Side-chain swaps in a nanobody against FeoA

The target was FeoA, with this sequence: MSTVTVEQLLPGTSGIISSIQGEPAIRRRLMEMGVLPGSEITLMKWAPLGDPAECNIRGYKLSLRRAEAALITVEPKKGK

The starting nanobody, numbered sequentially along its chain: QVQLQESGGGLVQAGGSLRLSCAASGTTFKIISDGWYRQAPGKEREFVATIILGVVTDYADSVKGRFTISRDNAKNTVYLQMNSLKPEDTAVYYCAVIFDRPGNPQYWGQGTQVTVSS

Structure prediction before any mutation:
């Protein structure tokens, strides 16, 4: 099964979260913010300085640092 | 120095076709994600198509069924085949890529003009 990280998505593209990497405390914080396996996440845009990213997950906005985006693996979403 | 070169734009009548190319040079790193974007005068740049890992594609609703993105890894080139073109497709088209190397750097082409006349 082919996966990429959220950091590896171009703006406007989406994936289905498959796993969250990193230390347990960081993973717990991300999950509490709604970063959950099975959820669709869209990378909307990067801030002008290149960090953070604005993402959409389950219909609401979430800011992710590049380091956090790199910890979230997704299956790229096949187009309809 | 990494460079992206778009080509294949131009003037075409409505209903016609164009094939855009975006060749990456100046690197041996693998491209993990490719995309095409477009910007019409006075409008925001919008997503057109993406291909991830050379196989998984997605498209904006406005182009689905008319445009096809593909990738030739040997030439390090991404293509956008645009069929059934409409005046609304008139824009500067940009390619974008993410390389599979530390920092996952994102690069953008300079753009190629596509003009679709009635």

All structures here were predicted, and every effect on binding was inferred from those models rather than measured.

The first mutant carried A96I in the nanobody's CDR3, where Ala96 rested against the target's Leu10. The calculation strongly disfavored it and gave no reliable binding pose. A branched side chain probably needed more room than the methyl group had occupied, and the starting sequence remained the working design.

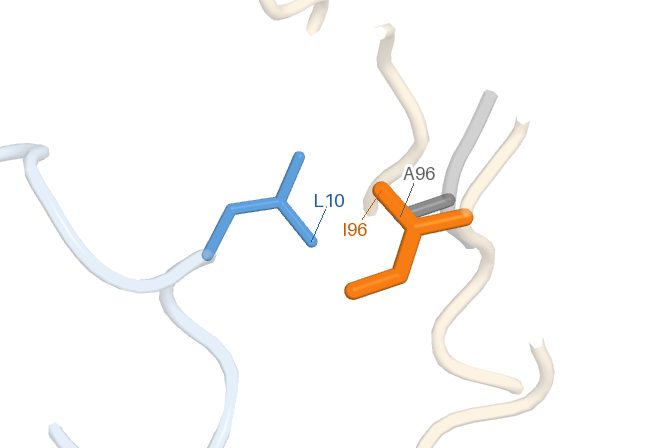
A96I beside the target's Leu10, with the old side chain in gray, the new one in orange and target residues in blue. Each close-up shows one of several predicted models, with close polar atoms joined by dashes; the text counts only contacts that most of the models share.

N104S shortened a CDR3 residue that lay against the target's Glu7 and Gln8 and hydrogen-bonded to both. The swap was predicted to be tolerated, with essentially no change, and was not kept. Ser104 gave up those bonds and only grazed the target's Arg66. Elsewhere, binder Leu53 reached target Pro76 and binder Gln106 reached target Pro11, while binder Ile98 left target Leu9. The asparagine's bonds were apparently dispensable, or these shifts made up for them.

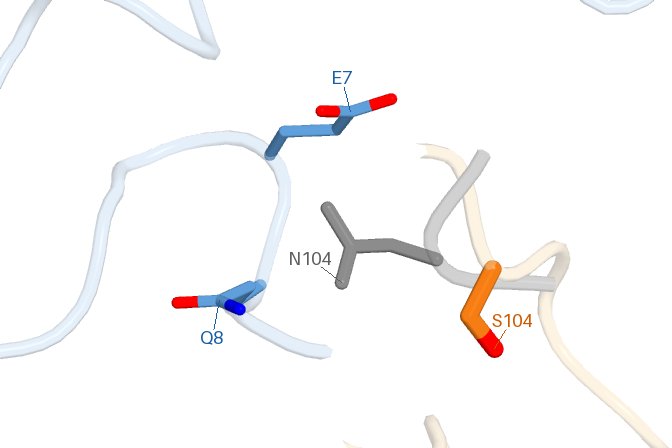
N104S with the target's Glu7 and Gln8.

The next mutant combined I32D in CDR1 with N104F. Ile32 had sat against the target's Val4 and Gln8, and Asn104 against its Glu7 and Gln8. Together the swaps were expected to reduce affinity sharply, and no dependable pose emerged. Either a charge beside the nonpolar valine or a large ring beside the polar pair could have been responsible.

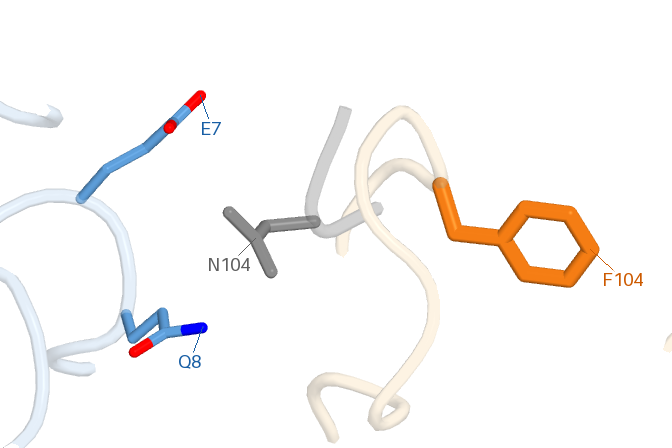
N104F overlaid on the working design's pose, near the target's Glu7 and Gln8.

I52R replaced a CDR2 isoleucine that touched the target's Val4 and Pro76. It was predicted to be severely damaging, and the nanobody could not be placed with confidence. Both target residues are nonpolar, so a long, charged arginine likely lost a close hydrophobic fit without finding a partner for its charge.

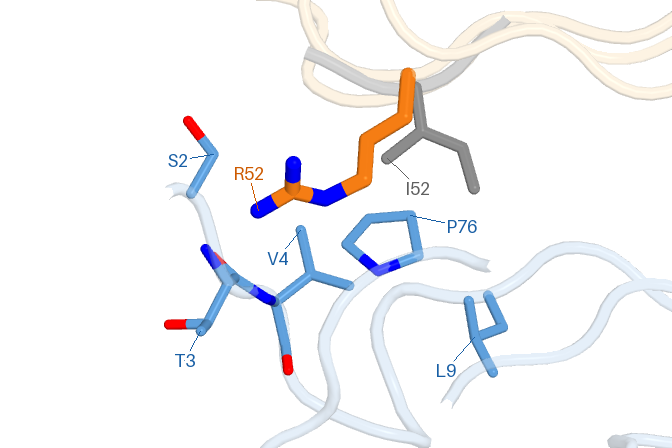
I52R overlaid on the working design's pose, among the target's Ser2, Val4, Leu9 and Pro76.

One position along, L53Y altered a leucine in contact with the target's Ser2 and Val4. This swap was expected to hurt. The pose became uncertain, leaving no contacts to interpret, though a rigid ring may have fitted the start of the target chain less well than leucine did.

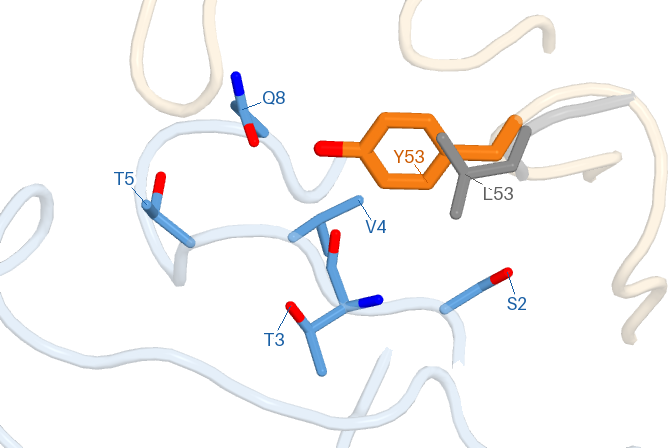
L53Y overlaid on the working design's pose, near the target's Ser2, Thr3 and Val4.

V56Y and I98L were tested together. Val56 in CDR2 leaned on the target's Pro76 and Lys78, while Ile98 in CDR3 covered its Gln8, Leu9 and Leu10. The calculation disfavored the pair and settled on no clear pose. The cost could have come from added bulk at position 56, altered branching at position 98, or both.

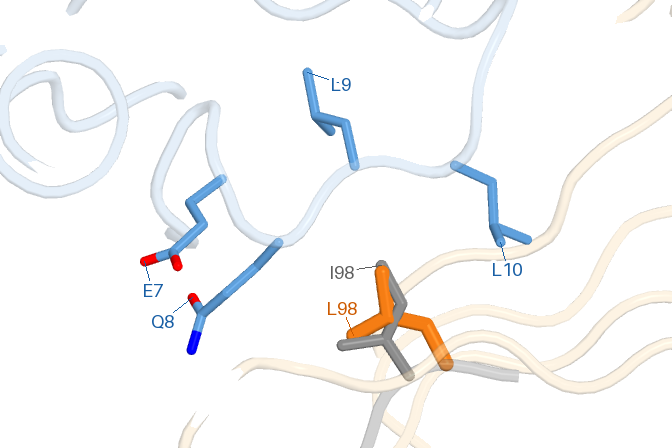
I98L with the target's Glu7, Gln8, Leu9 and Leu10.

S33N changed a CDR1 serine that hydrogen-bonded to the backbone of the target's Gln8 and touched its Leu10. The mutant was expected to reduce affinity, and its placement on FeoA was unreliable. Asparagine can also form hydrogen bonds, but it was probably too large for a site so close to the target's main chain.

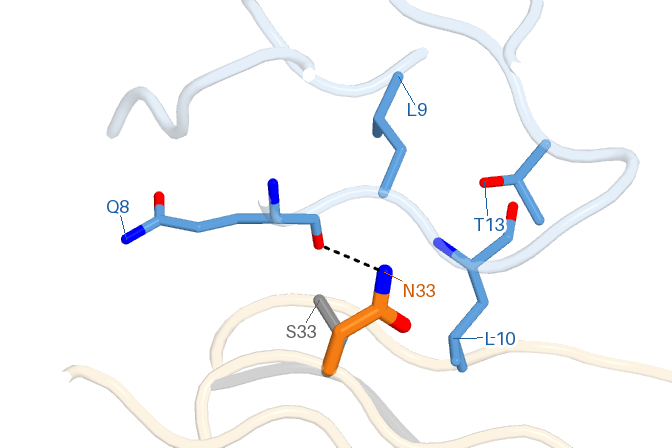
S33N with the target's Gln8, Leu9, Leu10 and Thr13.

N104R returned to the asparagine bonded to the target's Glu7 and Gln8. The modelled interface deteriorated badly, to the point that no pose could be trusted. A positive charge near a glutamate might look attractive, but since serine had been tolerated here, arginine's length was a plausible obstacle.

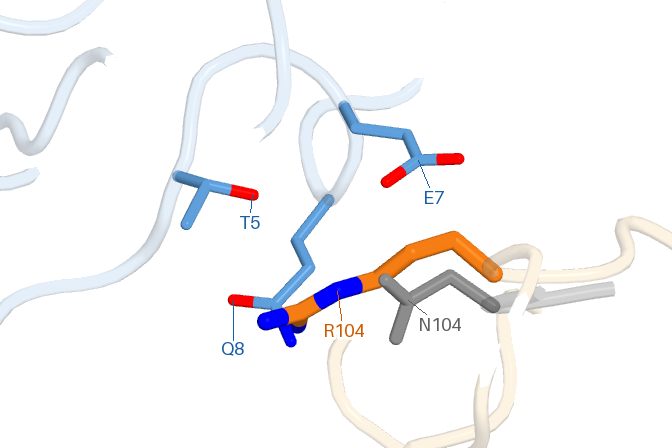
N104R overlaid on the working design's pose, near the target's Thr5, Glu7 and Gln8.

Another mutant paired V56F with I98V, changing the valine on the target's Pro76 and Lys78 and the isoleucine on its Gln8, Leu9 and Leu10. It was predicted to be damaging and yielded no convincing pose. As in the earlier pairing, an aromatic ring at 56 came with a reshaped side chain at 98, so their effects could not be separated.

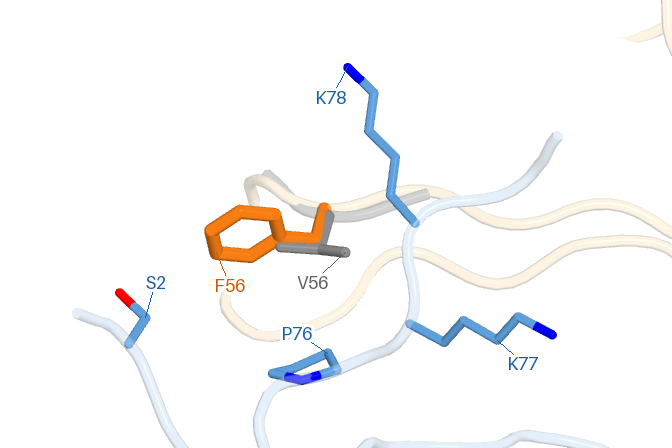
V56F overlaid on the working design's pose, near the target's Pro76, Lys77 and Lys78.

D58Q exchanged a CDR2 aspartate whose only contact was the target's Gly79. The swap was expected to enhance affinity greatly, and this mutant became the working design. Gln58 lay against the target's Thr13 and Lys77 and hydrogen-bonded to the backbone of its Ser14 and Lys77. Glutamine is a carbon longer than aspartate, and its neutral amide can both donate and accept hydrogen bonds. That probably let it bridge a target strand and the C-terminal loop.

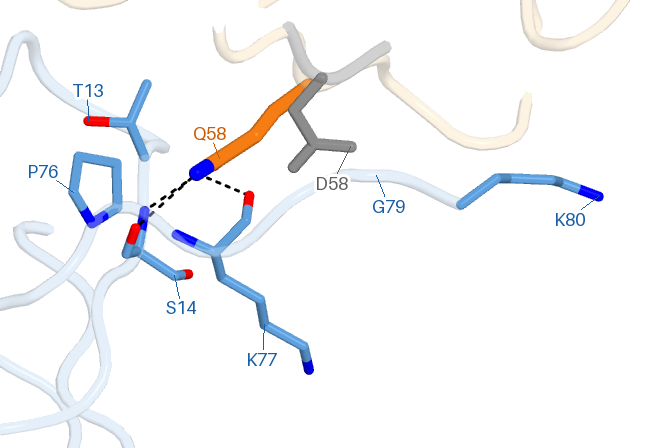
D58Q among the target's Thr13, Ser14, Lys77 and Gly79.

On this background, F29Y was combined with N104S. Phe29 in CDR1 had no stable contact with FeoA, and Asn104 now touched only the target's Gln8. The calculation favored the pair, and both swaps joined D58Q in the working design. Neither new residue held a lasting target contact. As with N104S alone, binder Leu53 gained target Pro76, binder Gln106 gained target Pro11, and binder Ile98 lost target Leu9. Binder Phe47 also lost target Gly12. Similar shifts had brought no benefit earlier, so the contacts did not explain the gain, and neither swap could be credited alone.

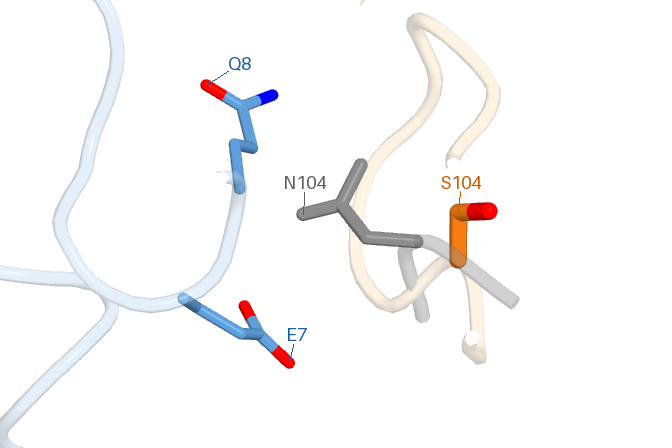
N104S in the Gln58 background, with the target's Glu7 and Gln8.

I98F and G103S then changed CDR3, where Ile98 touched the target's Gln8 and Leu10 and Gly103 just brushed its Glu7. The pair was expected to hurt considerably. Phe98 met the target's Glu7 and Gln8 but not Leu10, and Ser103 made no persistent contact. Binder Leu53 and Gln106 lost their proline contacts, while binder Phe47 regained target Gly12. Giving up a hydrophobic partner for a polar one may have been costly, though so might losing glycine's flexibility.

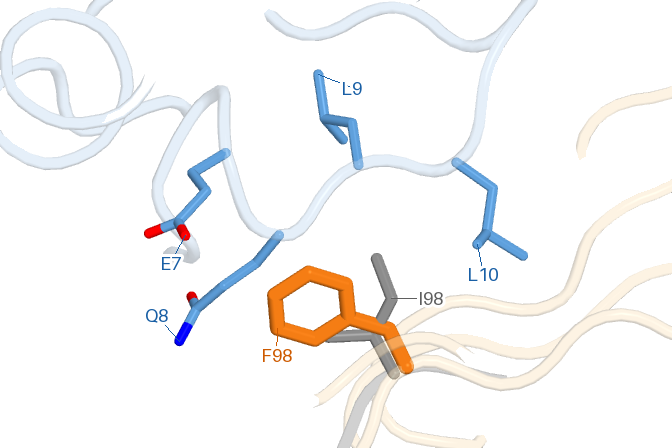
I98F with the target's Glu7, Gln8, Leu9 and Leu10.

A96I was tried again on the updated working design, in which Ala96 still rested on the target's Leu10. Once more the calculation disfavored it heavily. Ile96 kept that contact, but binder Ser33 and Gln106 both lost theirs with the same leucine, and binder Phe47 picked up target Gly12. The larger side chain seemed to hold Leu10 away from its other partners, which would fit the earlier result too.

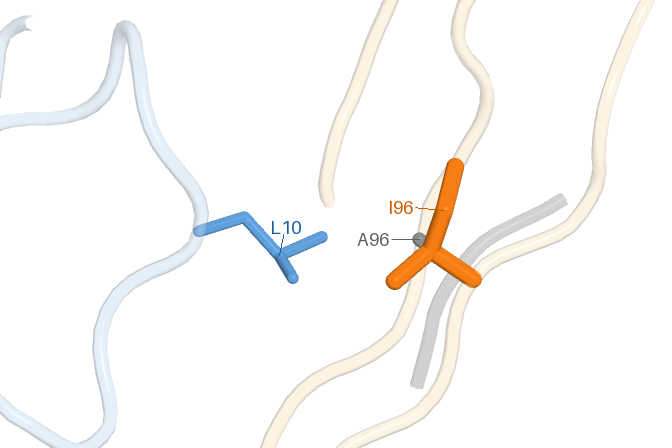
A96I in the updated working design, beside the target's Leu10.

S33L came together with G103D. Ser33 still bonded to the target's Gln8 backbone and touched its Leu10, and Gly103 lay at the edge of its Glu7. The mutant was predicted to be highly damaging and had no well-defined pose. Leucine adds bulk and cannot make the serine's hydrogen bond, while aspartate could repel the glutamate, so either swap might have contributed.

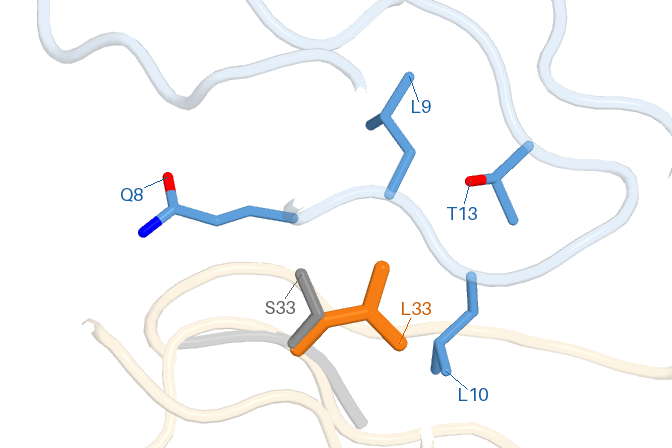
S33L overlaid on the working design's pose, near the target's Gln8, Leu10 and Thr13.

Q106Y altered a CDR3 glutamine lying against the target's Leu10 and Pro11. The modelled interface deteriorated. Tyr106 retained both contacts and also reached the target's Trp46, forming a hydrogen bond with it, but binder Ala96 lost target Leu10. The new interaction apparently did not repay the disturbed fit around that leucine.

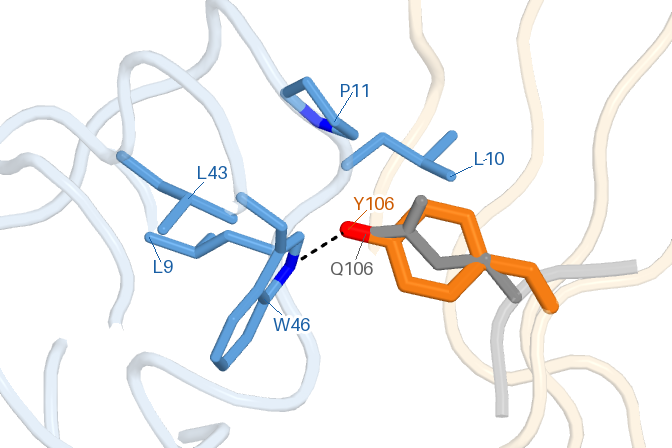
Q106Y with the target's Leu10, Pro11 and Trp46.

S33H put a ring in place of the serine at the target's Gln8 backbone and Leu10. A large reduction in affinity was expected. His33 hydrogen-bonded to the backbone of the target's Gln8 and Leu10 and pressed against its Leu9, Leu10 and Thr13, while binder Ile32 lost target Gln8. Despite the added contacts, the ring probably crowded the site, consistent with the results for asparagine and leucine here.

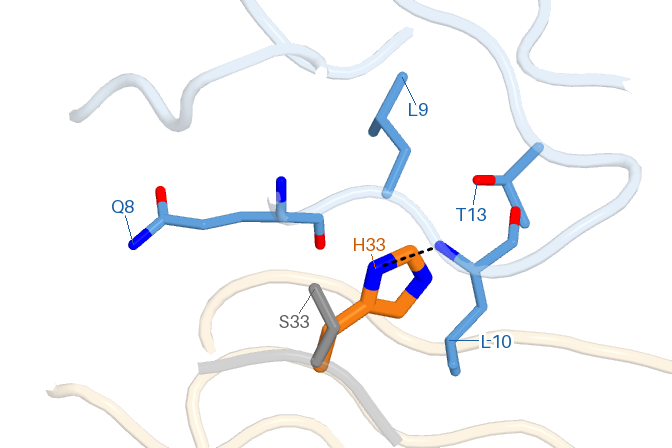
S33H with the target's Gln8, Leu9, Leu10 and Thr13.

The best design overall carried F29Y, D58Q and N104S. The calculation favored it strongly over the start, although its predicted interface was only moderately confident. Its sequence was: QVQLQESGGGLVQAGGSLRLSCAASGTTYKIISDGWYRQAPGKEREFVATIILGVVTQYADSVKGRFTISRDNAKNTVYLQMNSLKPEDTAVYYCAVIFDRPGSPQYWGQGTQVTVSS

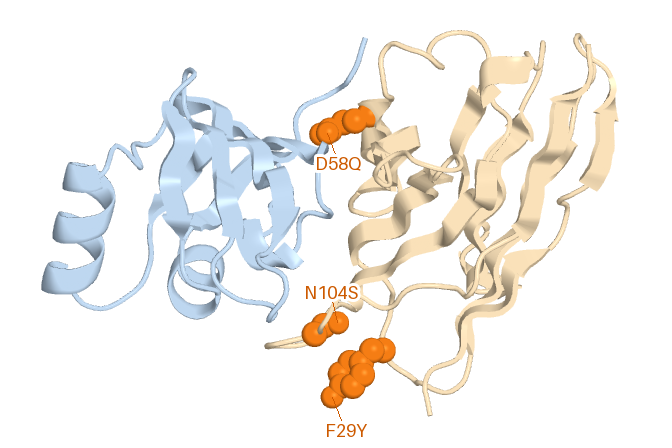
The final complex, with FeoA in pale blue, the nanobody in pale orange and the side chains that differ from the start as orange spheres.

On this face of FeoA, the predictions favored a close fit around the target's Leu10, made by small binder residues at Ser33 and Ala96 together with Ile98 and Gln106. Ser33 and framework Tyr37 supplied hydrogen bonds to the target backbone at Gln8 and Pro11. The target's Val4 and Pro76 were best served by the aliphatic binder residues Ile32, Ile52, Leu53 and Val56, although positions 32, 56 and 98 were only changed in pairs.

The clearest predicted gain came from a neutral amide at binder position 58, long enough to reach the backbone of the target's Ser14 and Lys77. Around it, binder Phe47 and Thr50 rested on target Thr13, binder Thr57 made a main-chain hydrogen bond with target Gly79, and binder Lys64 touched target Lys80. Binder position 104 accepted a small polar residue and did not appear to need hydrogen bonds. The predictions argued against enlarging positions 33 or 96, placing arginine at 52 or 104, and placing tyrosine at 53 or 106. Extra contacts were not favored when neighboring binder residues lost their hold on the target's Gln8 or Leu10.